# Reading mutations in a minibinder against LSm1

The target is the U6 snRNA-associated Sm-like protein LSm1 from Microsporidia, or possibly one domain of it.

Target sequence: MNSTLSGTKDYEIFLDNHVVIYLHDGRYMYGVLRSFDQFNNITLEQTVCRIFVGDEYAERRLGLYIIRGENIILIGVSRIKLRDLVKRDYEYVENKLTEVCQNRKI

The site centres on an exposed strand, with aromatic side chains, helices and charged loops around it. The binder, a 73-residue miniprotein, lays its first strand alongside that strand and its first helix across the neighbouring surface.

Starting binder: GKKKIRAFWFVNVSKLTRETAENLIEDLKRELKYLDLPKEIRAIKEKIIAQLEKFLNGEPVPPEIKVEVEEEN

This is the structural model for those sequences.
Amino acid sequence: MNSTLSGTKDYEIFLDNHVVIYLHDGRYMYGVLRSFDQFNNITLEQTVCRIFVGDEYAERRLGLYIIRGENIILIGVSRIKLRDLVKRDYEYVENKLTEVCQNRKI
Amino acid sequence: GKKKIRAFWFVNVSKLTRETAENLIEDLKRELKYLDLPKEIRAIKEKIIAQLEKFLNGEPVPPEIKVEVEEEN
């Protein structure tokens, strides 16, 4: 008689999964969610910060990382493969993003 | 339903400002344009964009935007 639990905290579905996080300052974080608390503060393992321009990307490894819940805009379980994307140096992609932002009127 | 979720995404609307919503929409649209994404992820991002546009237009949106993709077969 074990029915689906009603009112299960949504963050429980993310535990031990690879997640994508979008922060209020525009950064994307990827990692394995290991814990959360009642304020949605989370702990990620194997954390990387990724930035993308077109089919190119860069990443910066952060390892064990704690994200405060107040900074989380979006969280998702994603199994996106980065095939067909070209990995570049972080500075290269940052510079290219600056050029694109200028052309996009920001 | 059954708990066979292949993907689950949500957005905390209470943390959104107009600027943050506009930036997230722009980022999601760029990804849809330039990345070769799985169909399920494309659908999730498209649904999130639609809800964020409602938010910007002042239309009612839930306090948390949730998009699920259940496991197929």

All structures and outcomes here are computed, not measured, and real binding may differ. Each variant is built from and compared with the incumbent, the leading design at that point. Residues belong to the binder unless labelled as the target's.

## 1. L24G and R30S

Q: Do L24G and R30S affect binding at all?

A: Yes, they are predicted to weaken it greatly, and both are dropped. In the first helix, Leu24 rests against target Tyr22, while Arg30 lies near the like-charged target Arg104. The variant has no reliable placement. Glycine removes a hydrophobic side chain and can loosen a helix, a plausible cause, though neither mutation is tested alone.

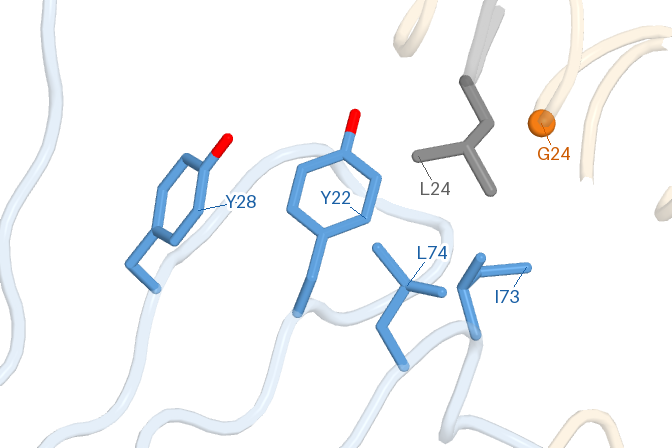
L24G beside target Tyr22, Tyr28, Ile73 and Leu74, with the old side chain gray, the new one orange and target residues blue. Here and below, any dashes link polar atoms that lie close in one sampled model; a bond that most other predictions lack is treated as absent in the text.

## 2. V11R and E31I

Q: Do V11R and E31I make the binder bind better?

A: No, predicted binding is far worse, so the incumbent stays. Val11, in the first strand, touches target Leu74, and Glu31, in the first helix, hydrogen-bonds to target Tyr28. No dependable complex emerges. Arginine brings charge to a nonpolar contact and isoleucine cannot make that hydrogen bond, so either could be responsible.

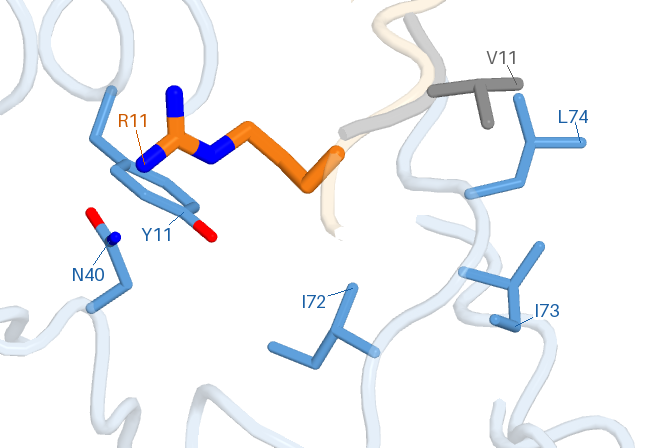
V11R near target Ile72, Ile73 and Leu74.

## 3. F8V

Q: How does the F8V variant bind compared with the incumbent?

A: It is predicted to bind more tightly and becomes the incumbent. Like phenylalanine, Val8 touches target Ile13 and Phe14 and pairs its backbone with target Val77. Glu64 also moves away from the like-charged target Asp10. Valine favors strands and may fit more easily here, although the contacts alone do not settle the reason.

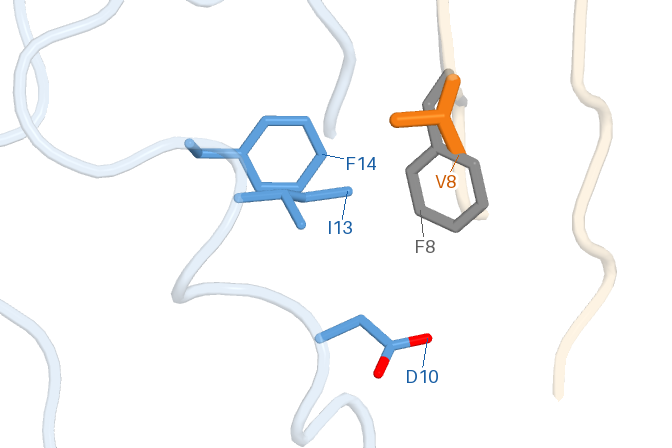
F8V beside target Asp10, Ile13 and Phe14.

## 4. I5R

Q: Does I5R do anything to binding?

A: Yes, it strengthens predicted binding and is carried forward. Ile5, in a loop, has no lasting contact, whereas Arg5 sits near target Arg79. That pairing of like charges looks unfavorable, but Pro38 and Ile41 now touch target Arg79 and Glu71 forms a salt bridge with it. These gains may outweigh both the repulsion and Lys66's lost salt bridge to target Asp10.

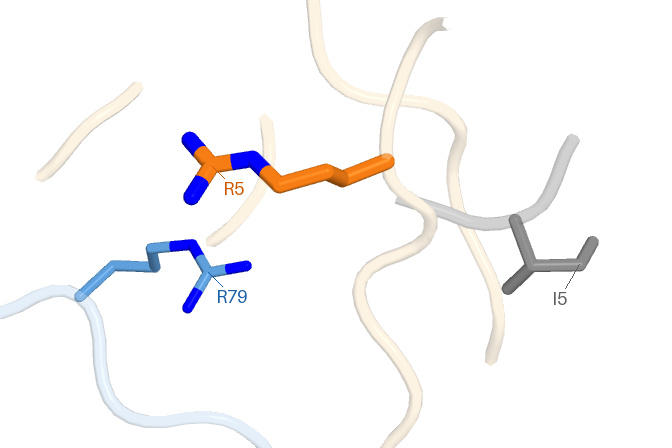
I5R near target Arg79, with the old binder overlaid on the new pose.

## 5. F10Y and D27E

Q: Do F10Y and D27E improve binding?

A: No, predicted binding stays about the same, and neither is kept. Tyr10 preserves phenylalanine's strand contacts with target Asp10, Phe14 and Ile75 and adds a hydrogen bond to that aspartate. In the first helix, Asp27 hydrogen-bonds to target Tyr22, but the longer Glu27 leans on target Tyr28 instead. Gains and losses may cancel.

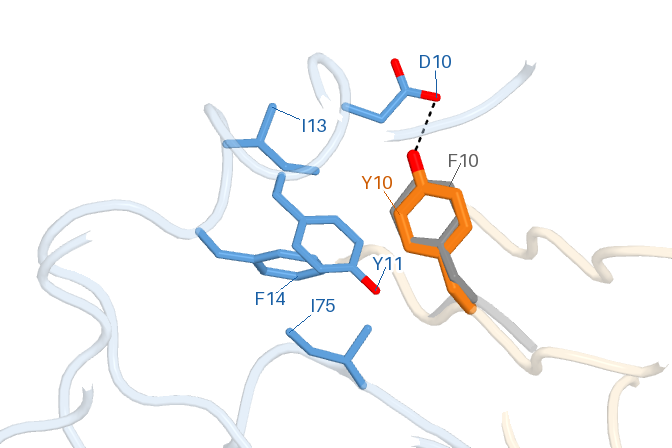
F10Y among target Asp10, Phe14 and Ile75.

## 6. W9E and N12Q

Q: How does the variant with W9E and N12Q compare with the incumbent?

A: It is predicted to bind far more weakly and is set aside. Trp9 covers target Val20, Leu74, Gly76 and Val77 and hydrogen-bonds to the last one's backbone, while Asn12 pairs with the backbone of target Ile73. The variant cannot be placed with confidence. Swapping a large ring for a charge on this nonpolar patch is the likelier cause, but glutamine may contribute.

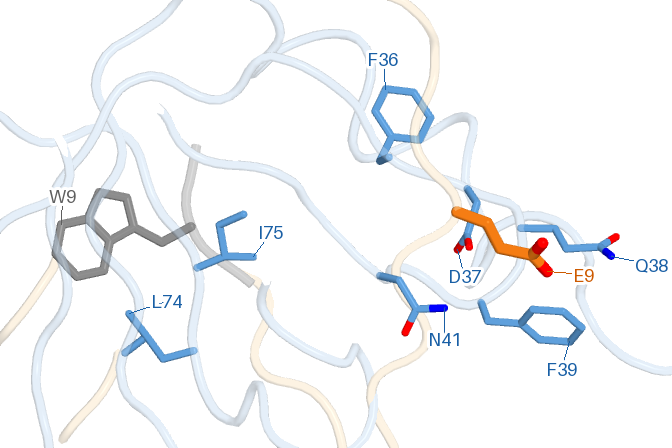
W9E near target Phe39, Leu74 and Ile75, with the variant overlaid on the earlier design's pose.

## 7. E19I and D36E

Q: Do E19I and D36E have any effect on binding?

A: Yes, they are predicted to strengthen it, and both enter the incumbent. Position 19, in the first helix, makes no lasting target contact as either residue. Loop position 36 remains acidic and close to target Asp84. Glutamate's extra length might ease that repulsion, but the contacts explain little and neither mutation can take sole credit.

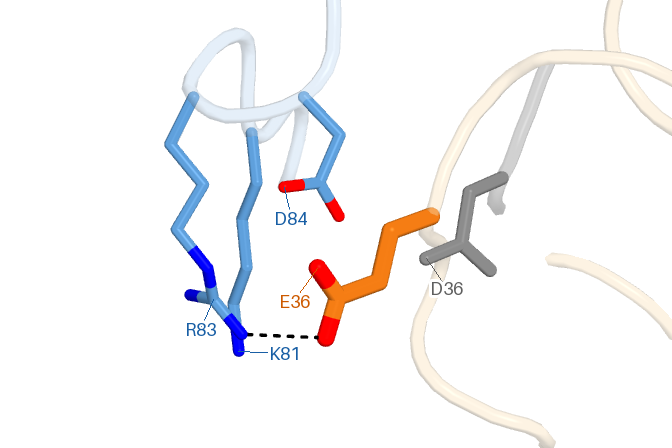
D36E near target Lys81, Arg83 and Asp84.

## 8. Y34F

Q: Does Y34F make the binder bind better?

A: No, predicted binding is about level, so Tyr34 stays. At the end of the first helix, either ring lies against target Gly54. The hydroxyl appears to add little.

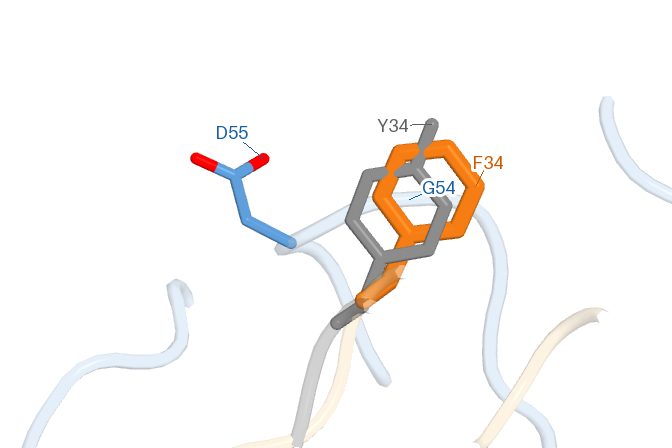
Y34F beside target Gly54 and Asp55.

## 9. T20I and E26K

Q: How does the variant with T20I and E26K bind relative to the incumbent?

A: It is expected to bind much as the incumbent does and is not adopted. Both positions lie in the first helix. Ile20 touches target Ile73 just as threonine does, and neither Glu26 nor Lys26 holds a contact in this background. Asp27 switches its hydrogen bond from target Tyr22 to target Tyr28, apparently at little net cost.

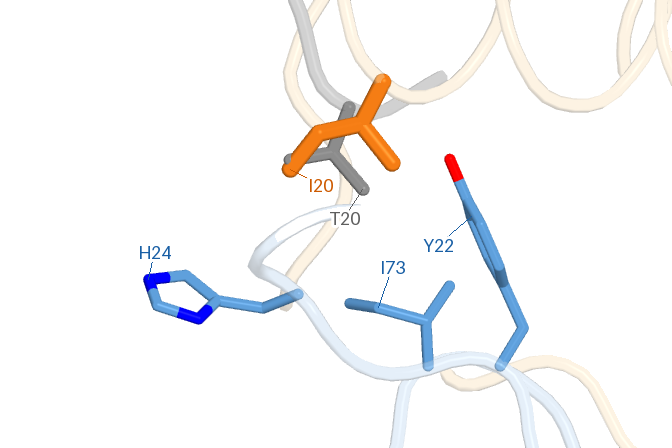
T20I near target Tyr22, His24 and Ile73.

## 10. I19E and I41Q

Q: Do I19E and I41Q change binding at all?

A: Not really, the pair is predicted to be neutral, and the incumbent stands. Restored Glu19, like isoleucine, stays clear of the target. In the second helix, Gln41 retains isoleucine's contact with target Arg79 and adds a hydrogen bond to the backbone of target Val77. Position 41 seems to accept a polar residue, though the mutations could offset each other.

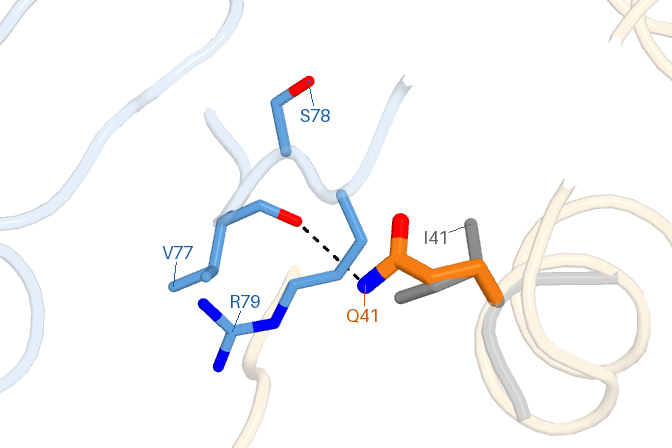
I41Q beside target Val77, Ser78 and Arg79.

## 11. F10I

Q: Does F10I give better binding?

A: No, computed binding is about the same, so Phe10 remains. Ile10 still touches target Asp10 and Phe14. It loses side-chain contact with target Ile75 but keeps the backbone pairing, which suggests the ring is dispensable.

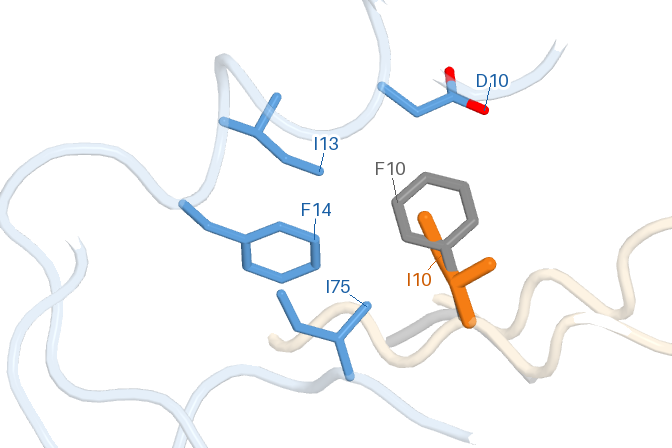
F10I among target Asp10, Phe14 and Ile75.

## 12. K3P and F10Q

Q: How does the variant with K3P and F10Q compare with the incumbent?

A: Its predicted binding is similar, and neither mutation is retained. Loop position 3 stays off the target before and after. Gln10 gives up phenylalanine's side-chain contacts with target Asp10 and Ile75, yet still touches target Phe14 and maintains the strand pairing. Every residue tried here preserves that pairing, which may explain the tolerance.

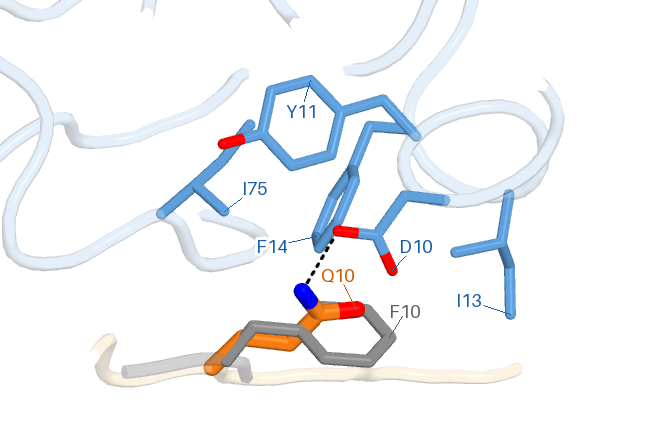
F10Q near target Asp10, Phe14 and Ile75.

## 13. L35H

Q: Does L35H do anything to binding?

A: Yes, it sharply weakens predicted binding and is rejected. Leu35, in the loop after the first helix, nestles among target Phe52, Ile80 and Leu85. Histidine touches the same residues, but its flat, polar ring probably suits this oily pocket poorly. Asn12 and Asp27 lose hydrogen bonds too, though the same losses occur in neutral variants.

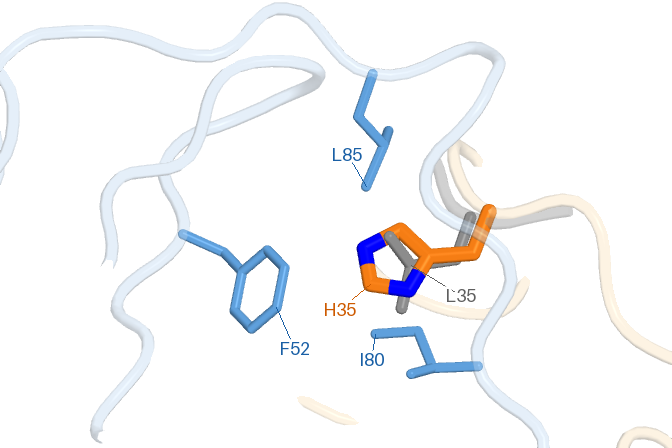
L35H among target Phe52, Ile80 and Leu85.

## 14. W9L and L35G

Q: Do W9L and L35G make the binder bind better?

A: No, predicted binding falls steeply, and both are discarded. No trustworthy bound arrangement is found. Leucine cannot reproduce Trp9's broad cover of the target strand or its hydrogen bond to target Val77, while glycine would empty the pocket that Leu35 fills. Their shares of the loss cannot be separated.

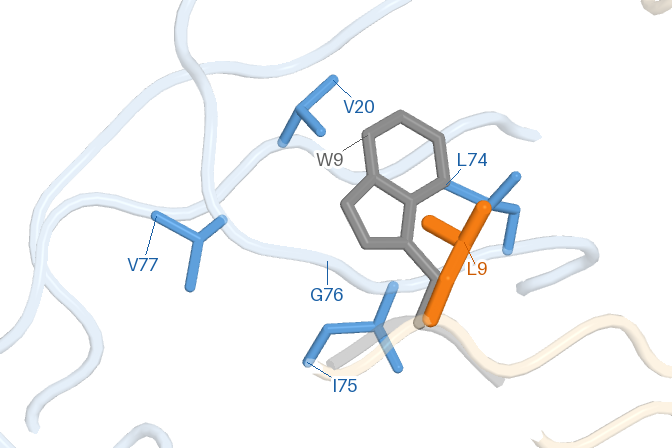
W9L near target Val20, Leu74, Gly76 and Val77.

## 15. W9N

Q: How does the W9N variant bind compared with the incumbent?

A: It is predicted to bind much more weakly, so Trp9 stays. Asn9 reaches only target Gly76, giving up target Val20 and Leu74 and the hydrogen bond to target Val77. Glu31 also loses its bond to target Tyr28. This lone mutation suggests that tryptophan anchors the interface, consistent with both other replacements here.

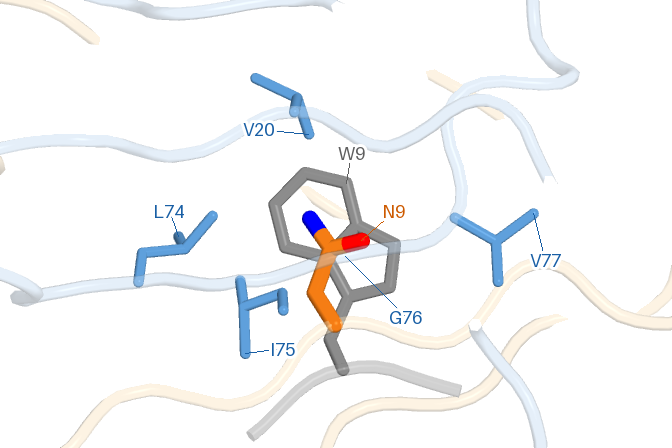
W9N near target Val20, Leu74, Gly76 and Val77.

## 16. E31G

Q: Does E31G affect binding at all?

A: Yes, it is predicted to weaken it and is not kept. Glu31 both lies against target Tyr28 and hydrogen-bonds to it, whereas glycine does neither. Asp27 also lets go of target Tyr22, so the helix seems to lose its hold on these tyrosines.

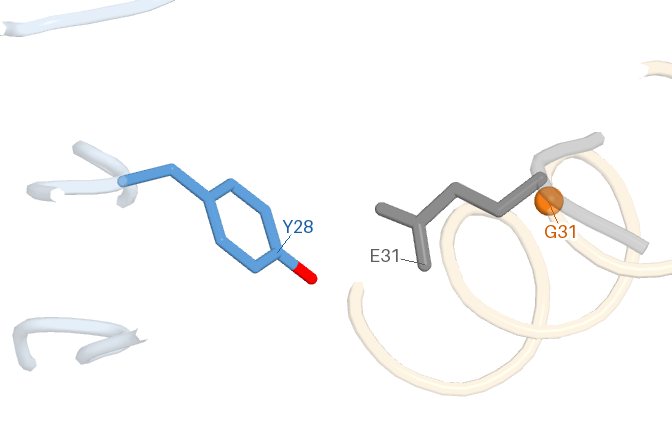
E31G beside target Tyr28.

## 17. E31D

Q: Does E31D improve binding?

A: No, predicted binding is worse, and Glu31 remains. Aspartate keeps the charge but is one carbon shorter, and contact with target Tyr28 disappears. Asp27 bonds to that tyrosine instead, leaving target Tyr22. Together with the glycine result, this suggests that reach matters and charge alone is insufficient.

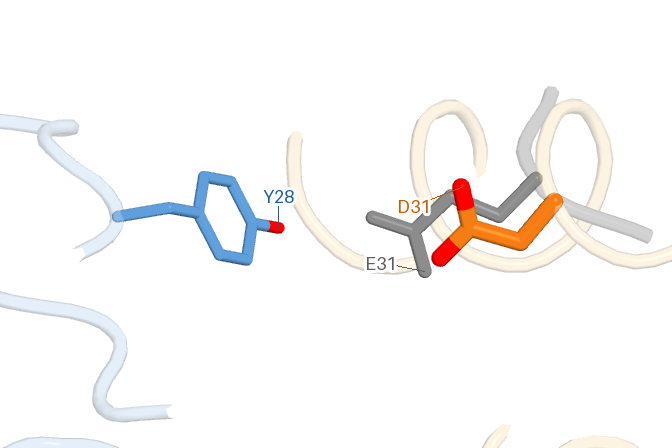
E31D beside target Tyr28.

## 18. Y34F and K47E

Q: How does the variant with Y34F and K47E compare with the incumbent?

A: It is predicted to bind far more weakly and is dropped. Phe34 keeps tyrosine's contact with target Gly54 and also reaches target Asp55 and Leu85. Position 47, in the second helix, stays off the target as either residue. Because Y34F alone is neutral, suspicion falls on K47E or the combination. The charge reversal might unsettle the binder itself, and Ile41 does lose target Arg79, but the contacts offer no clear explanation.

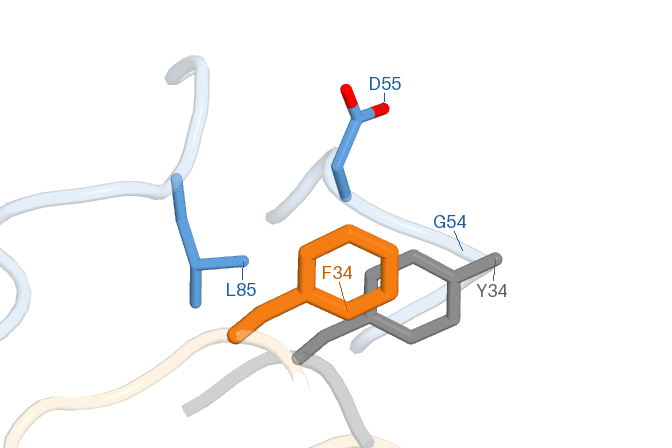
Y34F near target Gly54, Asp55 and Leu85.

## 19. L16F and N23S

Q: Do L16F and N23S do anything to binding?

A: Yes, they greatly weaken predicted binding, and the incumbent stays. Loop residue Phe16 touches target Ile73 as leucine does, but Ser23, in the first helix, loses asparagine's contact with target Arg104. The binder settles differently: Trp9 loses its hydrogen bond to target Val77, Thr20 leaves target Ile73, and Leu24 leaves target Tyr22. New contacts from Glu36 and Pro38 apparently fail to compensate. Either mutation could drive the movement.

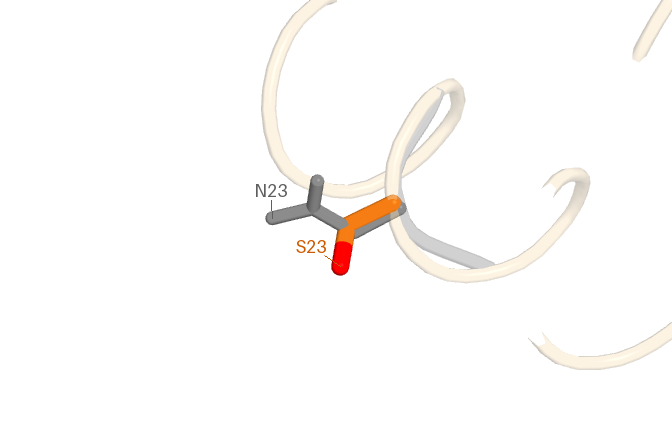
N23S with the old binder overlaid on the new pose and no target residue close enough to draw.

## The overall best design

The best design comes from variant 7 and carries I5R, F8V, E19I and D36E. It is predicted to bind far better than the starting design, with a confidently modelled interface.

Final binder: GKKKRRAVWFVNVSKLTRITAENLIEDLKRELKYLELPKEIRAIKEKIIAQLEKFLNGEPVPPEIKVEVEEEN

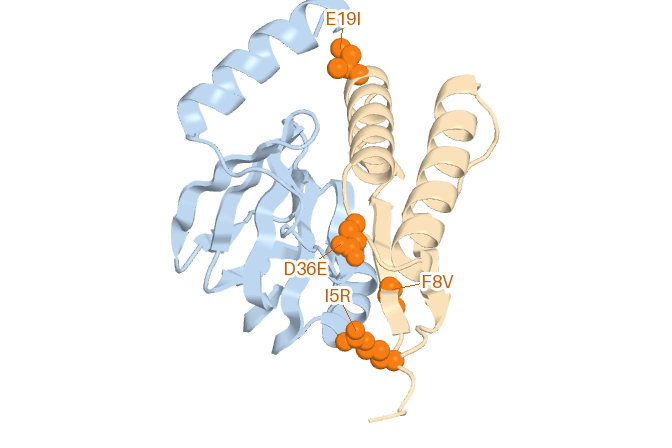
The final complex, with the target pale blue, the binder pale orange and side chains that differ from the start shown as orange spheres.

## What this target wants from a binder

The predictions favor a strand spanning positions 8 to 12 that pairs with the target's backbone from Ile73 to Val77. They prefer compact valine to phenylalanine at 8, and tryptophan at 9 for its broad nonpolar face and hydrogen bond. Position 10 is forgiving, with aromatic, aliphatic and polar residues all keeping the pairing.

Beyond the strand, they favor hydrophobic Leu35 in the pocket formed by target Phe52, Ile80 and Leu85, and Glu31, which is long enough to reach target Tyr28. Either tyrosine or phenylalanine serves at 34. Arg5 is favored, probably through the contacts that form around target Arg79, while Ile19 and Glu36 are supported only as a pair.

The changes to avoid are a smaller or charged residue at 9, histidine at 35 and a shorter side chain at 31. On less direct evidence from paired mutations, the predictions also favor keeping nonpolar Val11, Leu16 and Leu24, along with Asn12, Asn23, Arg30 and Lys47.